Substitutions in a Minibinder Designed Against PduA

The target was propanediol utilization protein PduA, a shell protein of a bacterial microcompartment. Its binding site combined a partly hydrophobic helix with a neighbouring strand and loop.

Target sequence: MKDGALGLIETKGLVAAIEAADAMLKAAGVELAGMEKVGSGLVTVMVSGDVGAVKAATEAGAAAAGRLGEIIAVHVIPRPHTDLSRILPS

Starting binder, 65 residues in three helices: SPELERIRARLVELDEEMDAGDPDAFDEAADAVEAYREADPDATDAPFVIIADLRRMRDELRAQQ

Predicted complex (target, then binder):
């Protein structure tokens, strides 16, 4: 895993997750690290990048996705430990 | 856009089938996400990553069966 920060948005359903991911990439210089379906209709999308960019991206992504669906959680991990890279999608 | 709304409605239907563990639903969802990107003139490349992950999940489920 790179040294950058990690941003996660968890939504109810895939539609809101797509909108969150799109808005995150538009708002800041982040990379979309992946997507997981976590069960019970929940979807998580993940971005990586500089911590300032990740914070800006997740704020914009949550706002955009919230117009279309339910936001369950938003997380920013400024300096994730290297072992975290084993659980991120490829 | 009426086209985007139709694609969103299809994805909502597929969400339930994906939760039930149907790998074909992941394949159909990937196709629908691709159509979503093509229908939105301002779309980023975010859908490409989502499509790849949906197809990976399809493949993982098929390997369990």
């Amino acid at each position: 895993m790179k040294d950058g920060a990690l941003g996660l948005i968890e939504t109810k359903g895939l539609v809101a997750a797509i909108e969150a991911a799109d808005a995150m990439l538009k708002a800041a210089g982040v990379e979309l690290a992946g997507m997981e379906k976590v069960g019970s209709g929940l979807v998580t999308v993940m971005v990586s990048g500089d911590v300032g960019a990740v914070k800006a991206a997740t704020e914009a992504g949550a706002a955009a996705a919230g117009r279309l669906g339910e936001i369950i959680a938003v997380h920013v991990i400024p300096r994730p430990h290297t072992d975290l890279s084993r659980i991120l999608p490829s | 856009s009426p086209e985007l709304e139709r694609i969103r409605a299809r994805l909502v239907e597929l969400d339930e089938e994906m939760d039930a563990g149907d790998p074909d639903a992941f394949d159909e969802a990937a196709d629908a996400v691709e159509a979503y990107r093509e229908a939105d003139p301002d779309a980023t490349d975010a859908p490409f990553v989502i499509i790849a992950d949906l197809r990976r999940m399809r493949d993982e489920l098929r390997a369990q069966q």

The binder initially covered target Leu14, Ile18 and Met35, with salt bridges to target Glu19, Glu36 and Lys37. All structures and binding outcomes came from computation rather than measurement. At each step a script made two substitutions in the parent sequence, the best binder so far, and they were retained only if the variant ranked higher.

Step 1. Changing Leu11 to Ile and Thr44 to Ser was predicted to strengthen binding, and both were retained. Ile11 added target Leu14 to its contact with target Val15. In the binder's loop, Ser44 packed less against target Asp22 but preserved the hydrogen bonds to it. Either substitution could have been responsible.

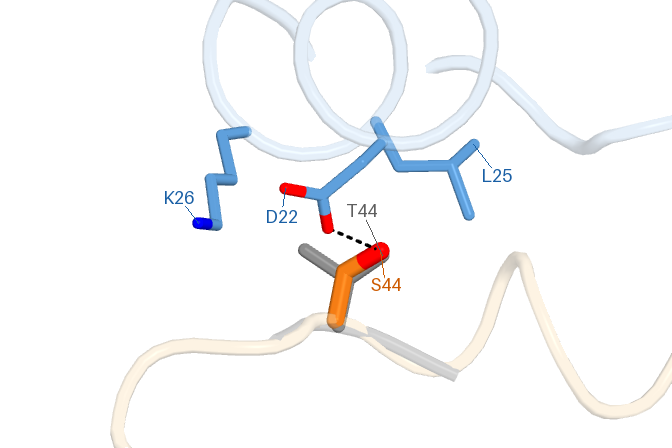
Thr44 to Ser beside target Asp22, Leu25 and Lys26, with the old side chain gray, the new orange and target residues blue. These views use one predicted model apiece and draw its polar contacts as dashes; only those that persist from model to model count as bonds in the text.

Step 2. With Asp45 to His and Arg56 to Ser, the design ranked lower. His45 settled against target Leu25, but Ser56 gave up the salt bridge to target Glu36, a loss that perhaps outweighed the added packing.

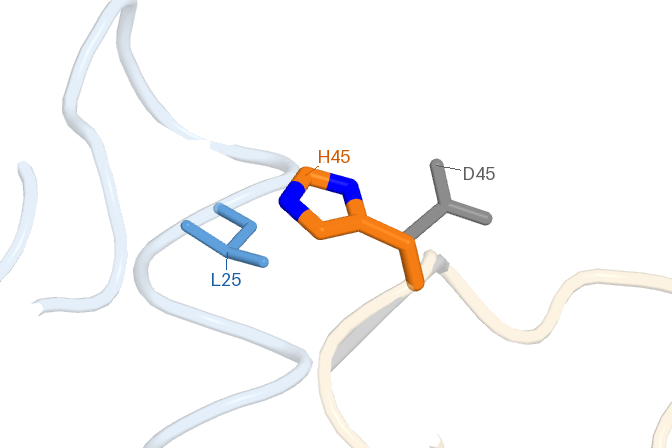
Asp45 to His beside target Leu25.

Step 3. After Arg8 to Ser and Asp15 to Leu, predicted affinity fell sharply. The original first-helix residues had formed salt bridges with target Glu19 and Lys37, respectively. Neither replacement carried a charge, but the variant could not be placed reliably, so its contacts were unknown.

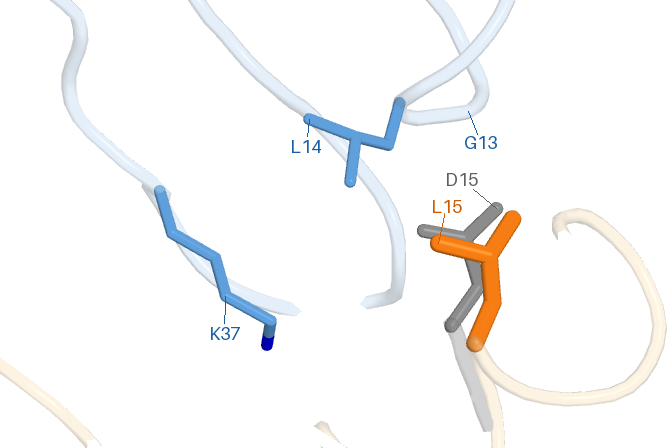
Asp15 to Leu near target Gly13, Leu14 and Lys37.

Step 4. Val49 to Tyr with Asp53 to Ser came out ahead in the prediction and entered the parent sequence. From the third helix, Tyr49 still met target Leu32 and added hydrogen bonds to the backbone of target Ala33 and Gly34. These plausibly compensated for Ser53, which touched target Met35 without the former backbone hydrogen bond.

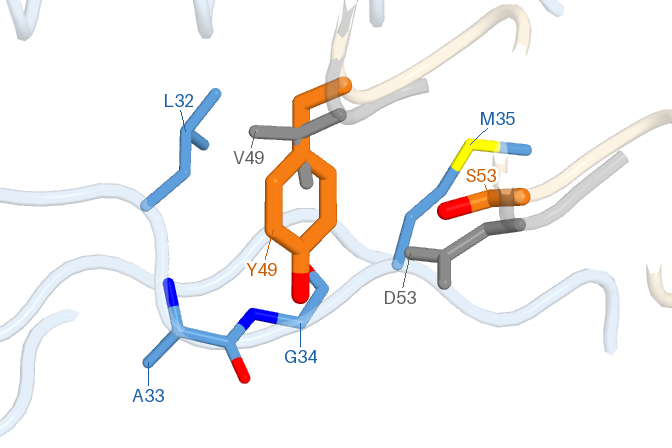
Val49 to Tyr and Asp53 to Ser along target Leu32 through Met35.

Step 5. The variant carrying Arg8 to Val and Tyr49 to Arg was predicted to bind far worse. Val8 lost target Leu68 and the salt bridge to target Glu19. Arg49 hydrogen-bonded to the backbone of target Leu32, possibly a poor exchange for tyrosine's bonds further along the strand.

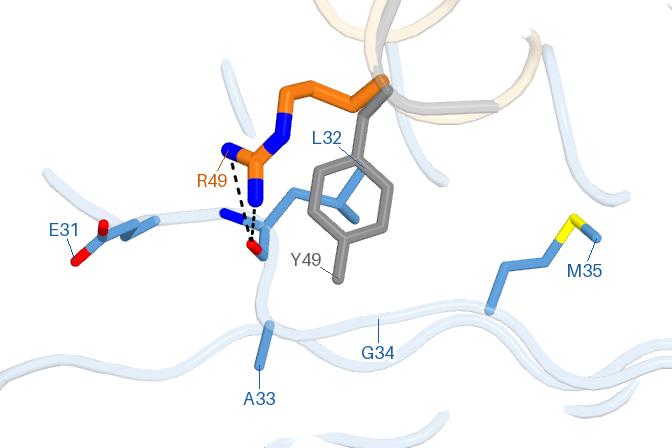
Tyr49 to Arg along target Glu31 through Met35.

Step 6. Arg8 to Lys and Asp15 to Met were predicted to weaken binding. Although still positive, Lys8 did not pair with target Glu19. Met15 lay against target Lys37, but could reproduce neither aspartate's salt bridge there nor its hydrogen bond to the backbone of target Leu14.

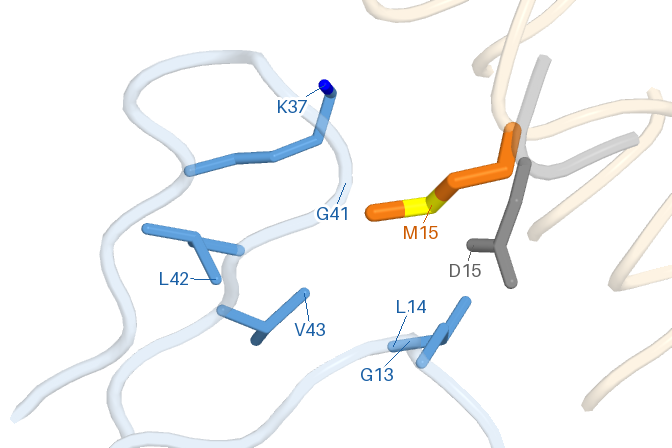
Asp15 to Met near target Leu14, Lys37 and Gly41.

Step 7. Combining Val33 to Ala with Ala46 to Met left the design far behind in the prediction. Ala33, in the second helix, scarcely reached target Ile18, which Met46 now contacted. Tyr49 also lost its hydrogen bond to target Gly34, suggesting that the redistributed bulk had shifted the binder.

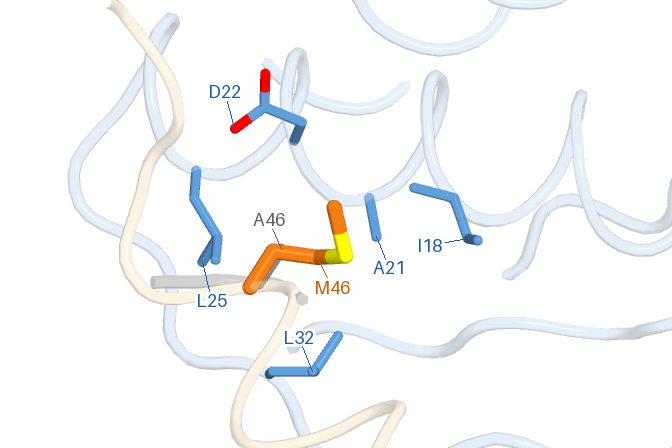
Ala46 to Met among target Ile18, Ala21, Asp22 and Leu25.

Step 8. Tyr49 to Asp together with Met57 to Phe ranked much lower. Asp49 retained only target Leu32, while Phe57 kept target Met35 but lost target Glu36 and Lys37. Reduced coverage at both ends of the strand was a likely cause.

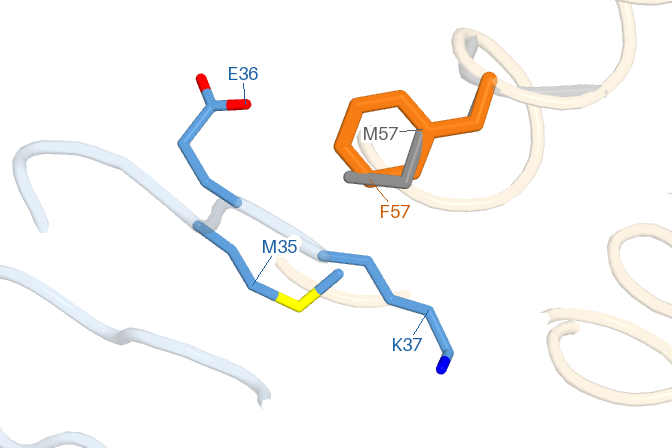
Met57 to Phe beside target Met35, Glu36 and Lys37.

Step 9. On changing Ala43 to His and Tyr49 to Leu, predicted affinity fell steeply. His43 gained a hydrogen bond from the loop to target Glu19. Leu49 stayed against target Leu32, but its nonpolar side chain could not hydrogen-bond to the strand, which may have mattered more.

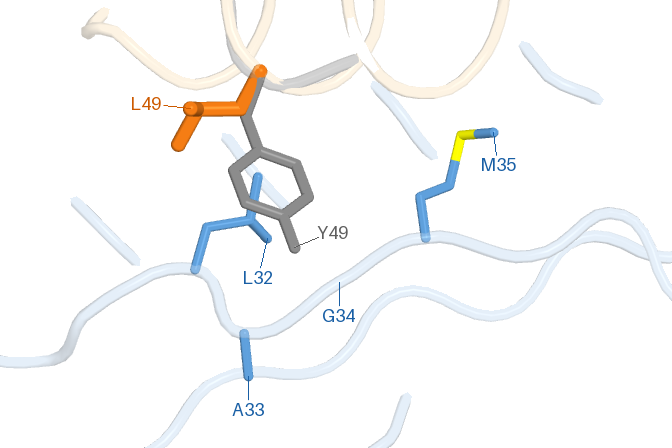
Tyr49 to Leu along target Leu32 through Met35.

Step 10. Asp19 to Lys and Ile50 to Tyr were predicted to weaken binding greatly. The charge reversal removed a salt bridge to target Lys37 and a hydrogen bond to the backbone of target Gly41. Tyr50 reached more target residues, but may have crowded the interface, since binder Ala46 lost target Asp22 and Leu25.

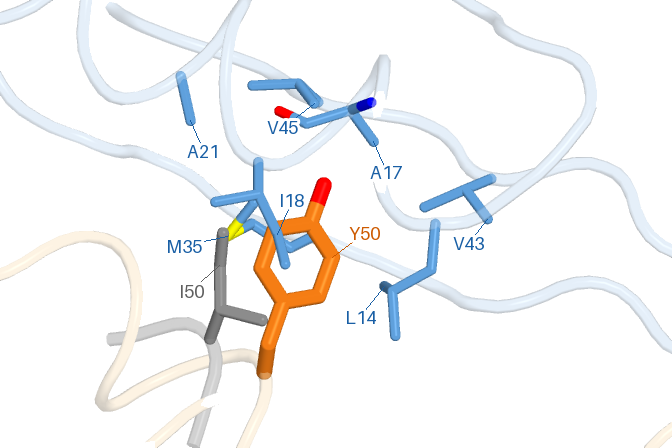
Ile50 to Tyr among target Leu14, Ala17, Ile18, Met35 and Val43.

Step 11. The design with Asp42 to Thr and Ala46 to Met ranked far lower. Thr42 preserved its backbone hydrogen bond to target Lys26. Met46 traded target Leu25 for target Ile18 and Leu32, while binder Val33 lost target Ile18. As in step 7, methionine seemed too large here.

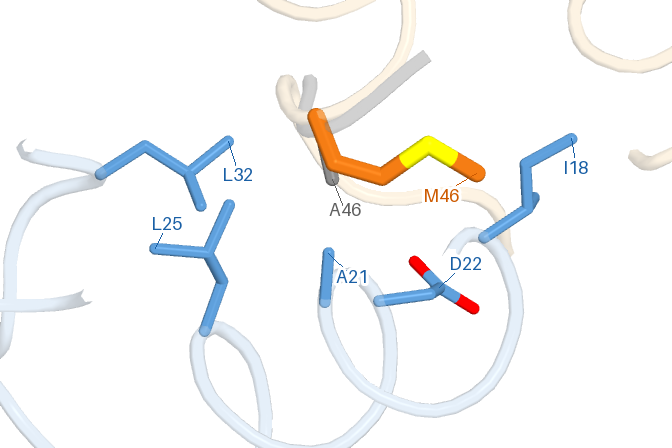
Ala46 to Met near target Ile18, Leu25 and Leu32.

Step 12. With Tyr49 to Glu and Ile50 to Leu, the variant was predicted to bind much worse. Leu50 maintained isoleucine's contacts and added target Leu32. Glu49 lost the strand hydrogen bonds, perhaps because a carboxylate cannot donate them as a hydroxyl can.

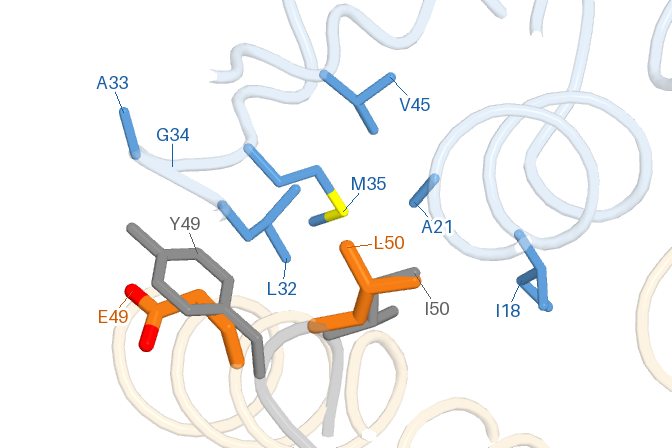
Ile50 to Leu and Tyr49 to Glu near target Ile18 and Leu32 through Met35.

Step 13. Asp15 to Glu with Met57 to Gln came out behind in the prediction. Glu15 reproduced aspartate's contacts, so these offered no explanation. Gln57 exchanged packing along target Met35 through Lys37 for a hydrogen bond to the latter's backbone, possibly an unfavourable trade.

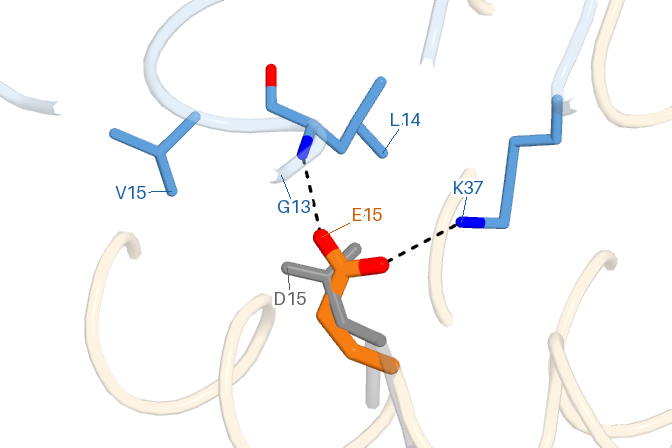
Asp15 to Glu beside target Gly13, Leu14 and Lys37.

Step 14. Following Asp19 to Asn and Leu54 to Val, predicted affinity fell substantially. Neutral Asn19 reduced the salt bridge with target Lys37 to a hydrogen bond, and the shorter Val54 lost target Leu14 and Met35. Both charge pairing and hydrophobic burial probably suffered.

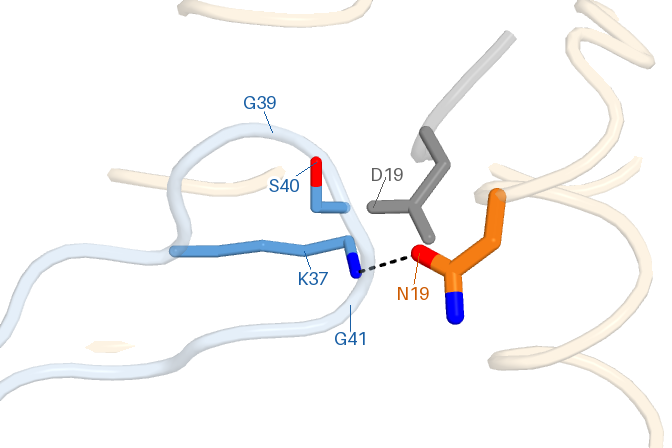
Asp19 to Asn near target Lys37, Ser40 and Gly41.

Step 15. Phe26 to Glu and Tyr49 to Lys gave a design predicted to bind worse. Glu26 replaced packing against target Lys37 with a salt bridge, but binder Asp19 lost its own, suggesting competition. Lys49 hydrogen-bonded to the target backbone at Leu32 instead of Ala33 and Gly34.

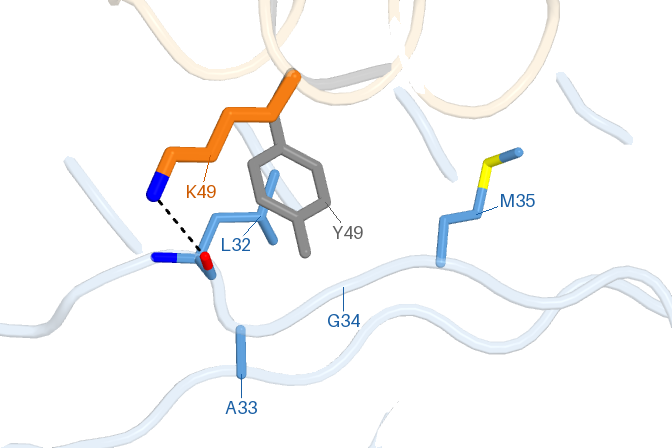
Tyr49 to Lys along target Leu32 through Met35.

Step 16. The pairing of Tyr36 to Lys and Ser44 to His ranked far lower. Lys36 formed a salt bridge with target Glu19 but abandoned target Ile18, and His44 lost serine's side-chain hydrogen bond to target Asp22. The new charge pair apparently could not compensate.

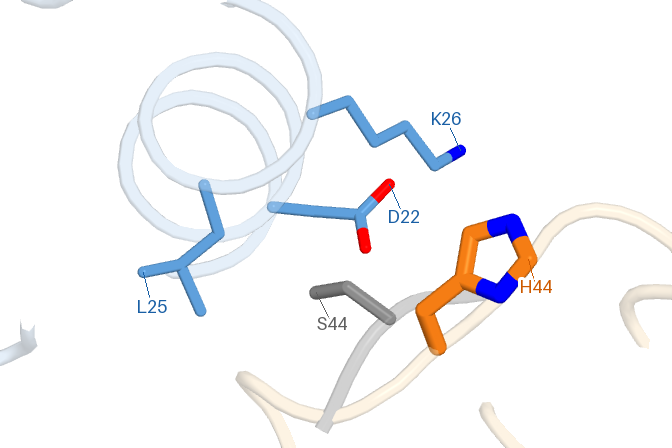
Ser44 to His beside target Asp22, Leu25 and Lys26.

Step 17. With Arg8 to Leu and Tyr49 to Val, predicted affinity fell. The replacements kept nonpolar contact with target Val15 and Leu32, respectively, but lacked arginine's salt bridge and tyrosine's hydrogen bonds. A new bond from binder Ser53 to the backbone of target Met35 may have softened the loss.

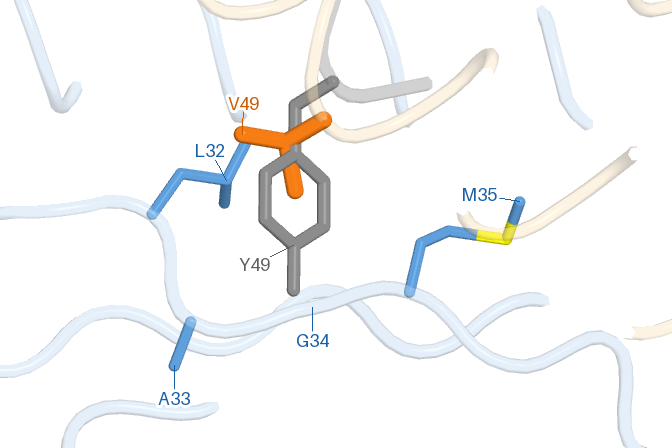
Tyr49 to Val along target Leu32 through Met35.

Step 18. After Val12 to Thr and Pro47 to His, predicted affinity rose, and both were retained. Thr12, like valine, only grazed target Val15. His47 rested against target Ile18 and Asp22, where proline had made no lasting contact, making it the likelier contributor, although it was not tested alone.

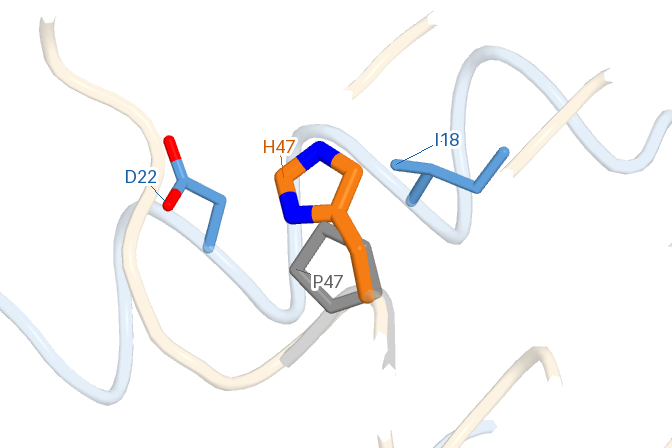
Pro47 to His beside target Ile18 and Asp22.

The best design combined the substitutions of steps 1, 4 and 18 and was predicted to bind far better than the starting binder, with a confidently modelled interface.

Final sequence: SPELERIRARITELDEEMDAGDPDAFDEAADAVEAYREADPDASDAHFYIIASLRRMRDELRAQQ

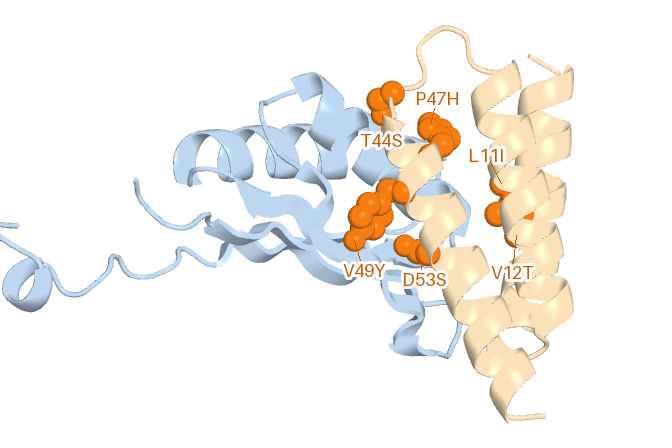
The final complex, with the target pale blue, the binder pale orange and side chains differing from the start as orange spheres.

Because substitutions came in pairs, preferences at single positions remained inferences. The predictions favoured hydrophobic cover of target Leu14, Val15, Ile18 and Met35 by binder Ile11, Val33, Tyr36, Ile50, Leu54 and Met57. Near target Asp22, they favoured small residues at binder positions 44 and 46, alongside His47. Binder Tyr49 suited the target strand, offering both a ring for packing and a hydroxyl for hydrogen bonding. Acidic binder Asp15 and Asp19 complemented target Lys37, and binder Arg8 was preferred, although its salt bridge was absent from the final model.

The predictions disfavoured variants that replaced binder Tyr49, removed either of those acidic charges, enlarged positions 44, 46 or 50, or shortened the hydrophobic side chains at 33 and 54, even when new contacts appeared elsewhere.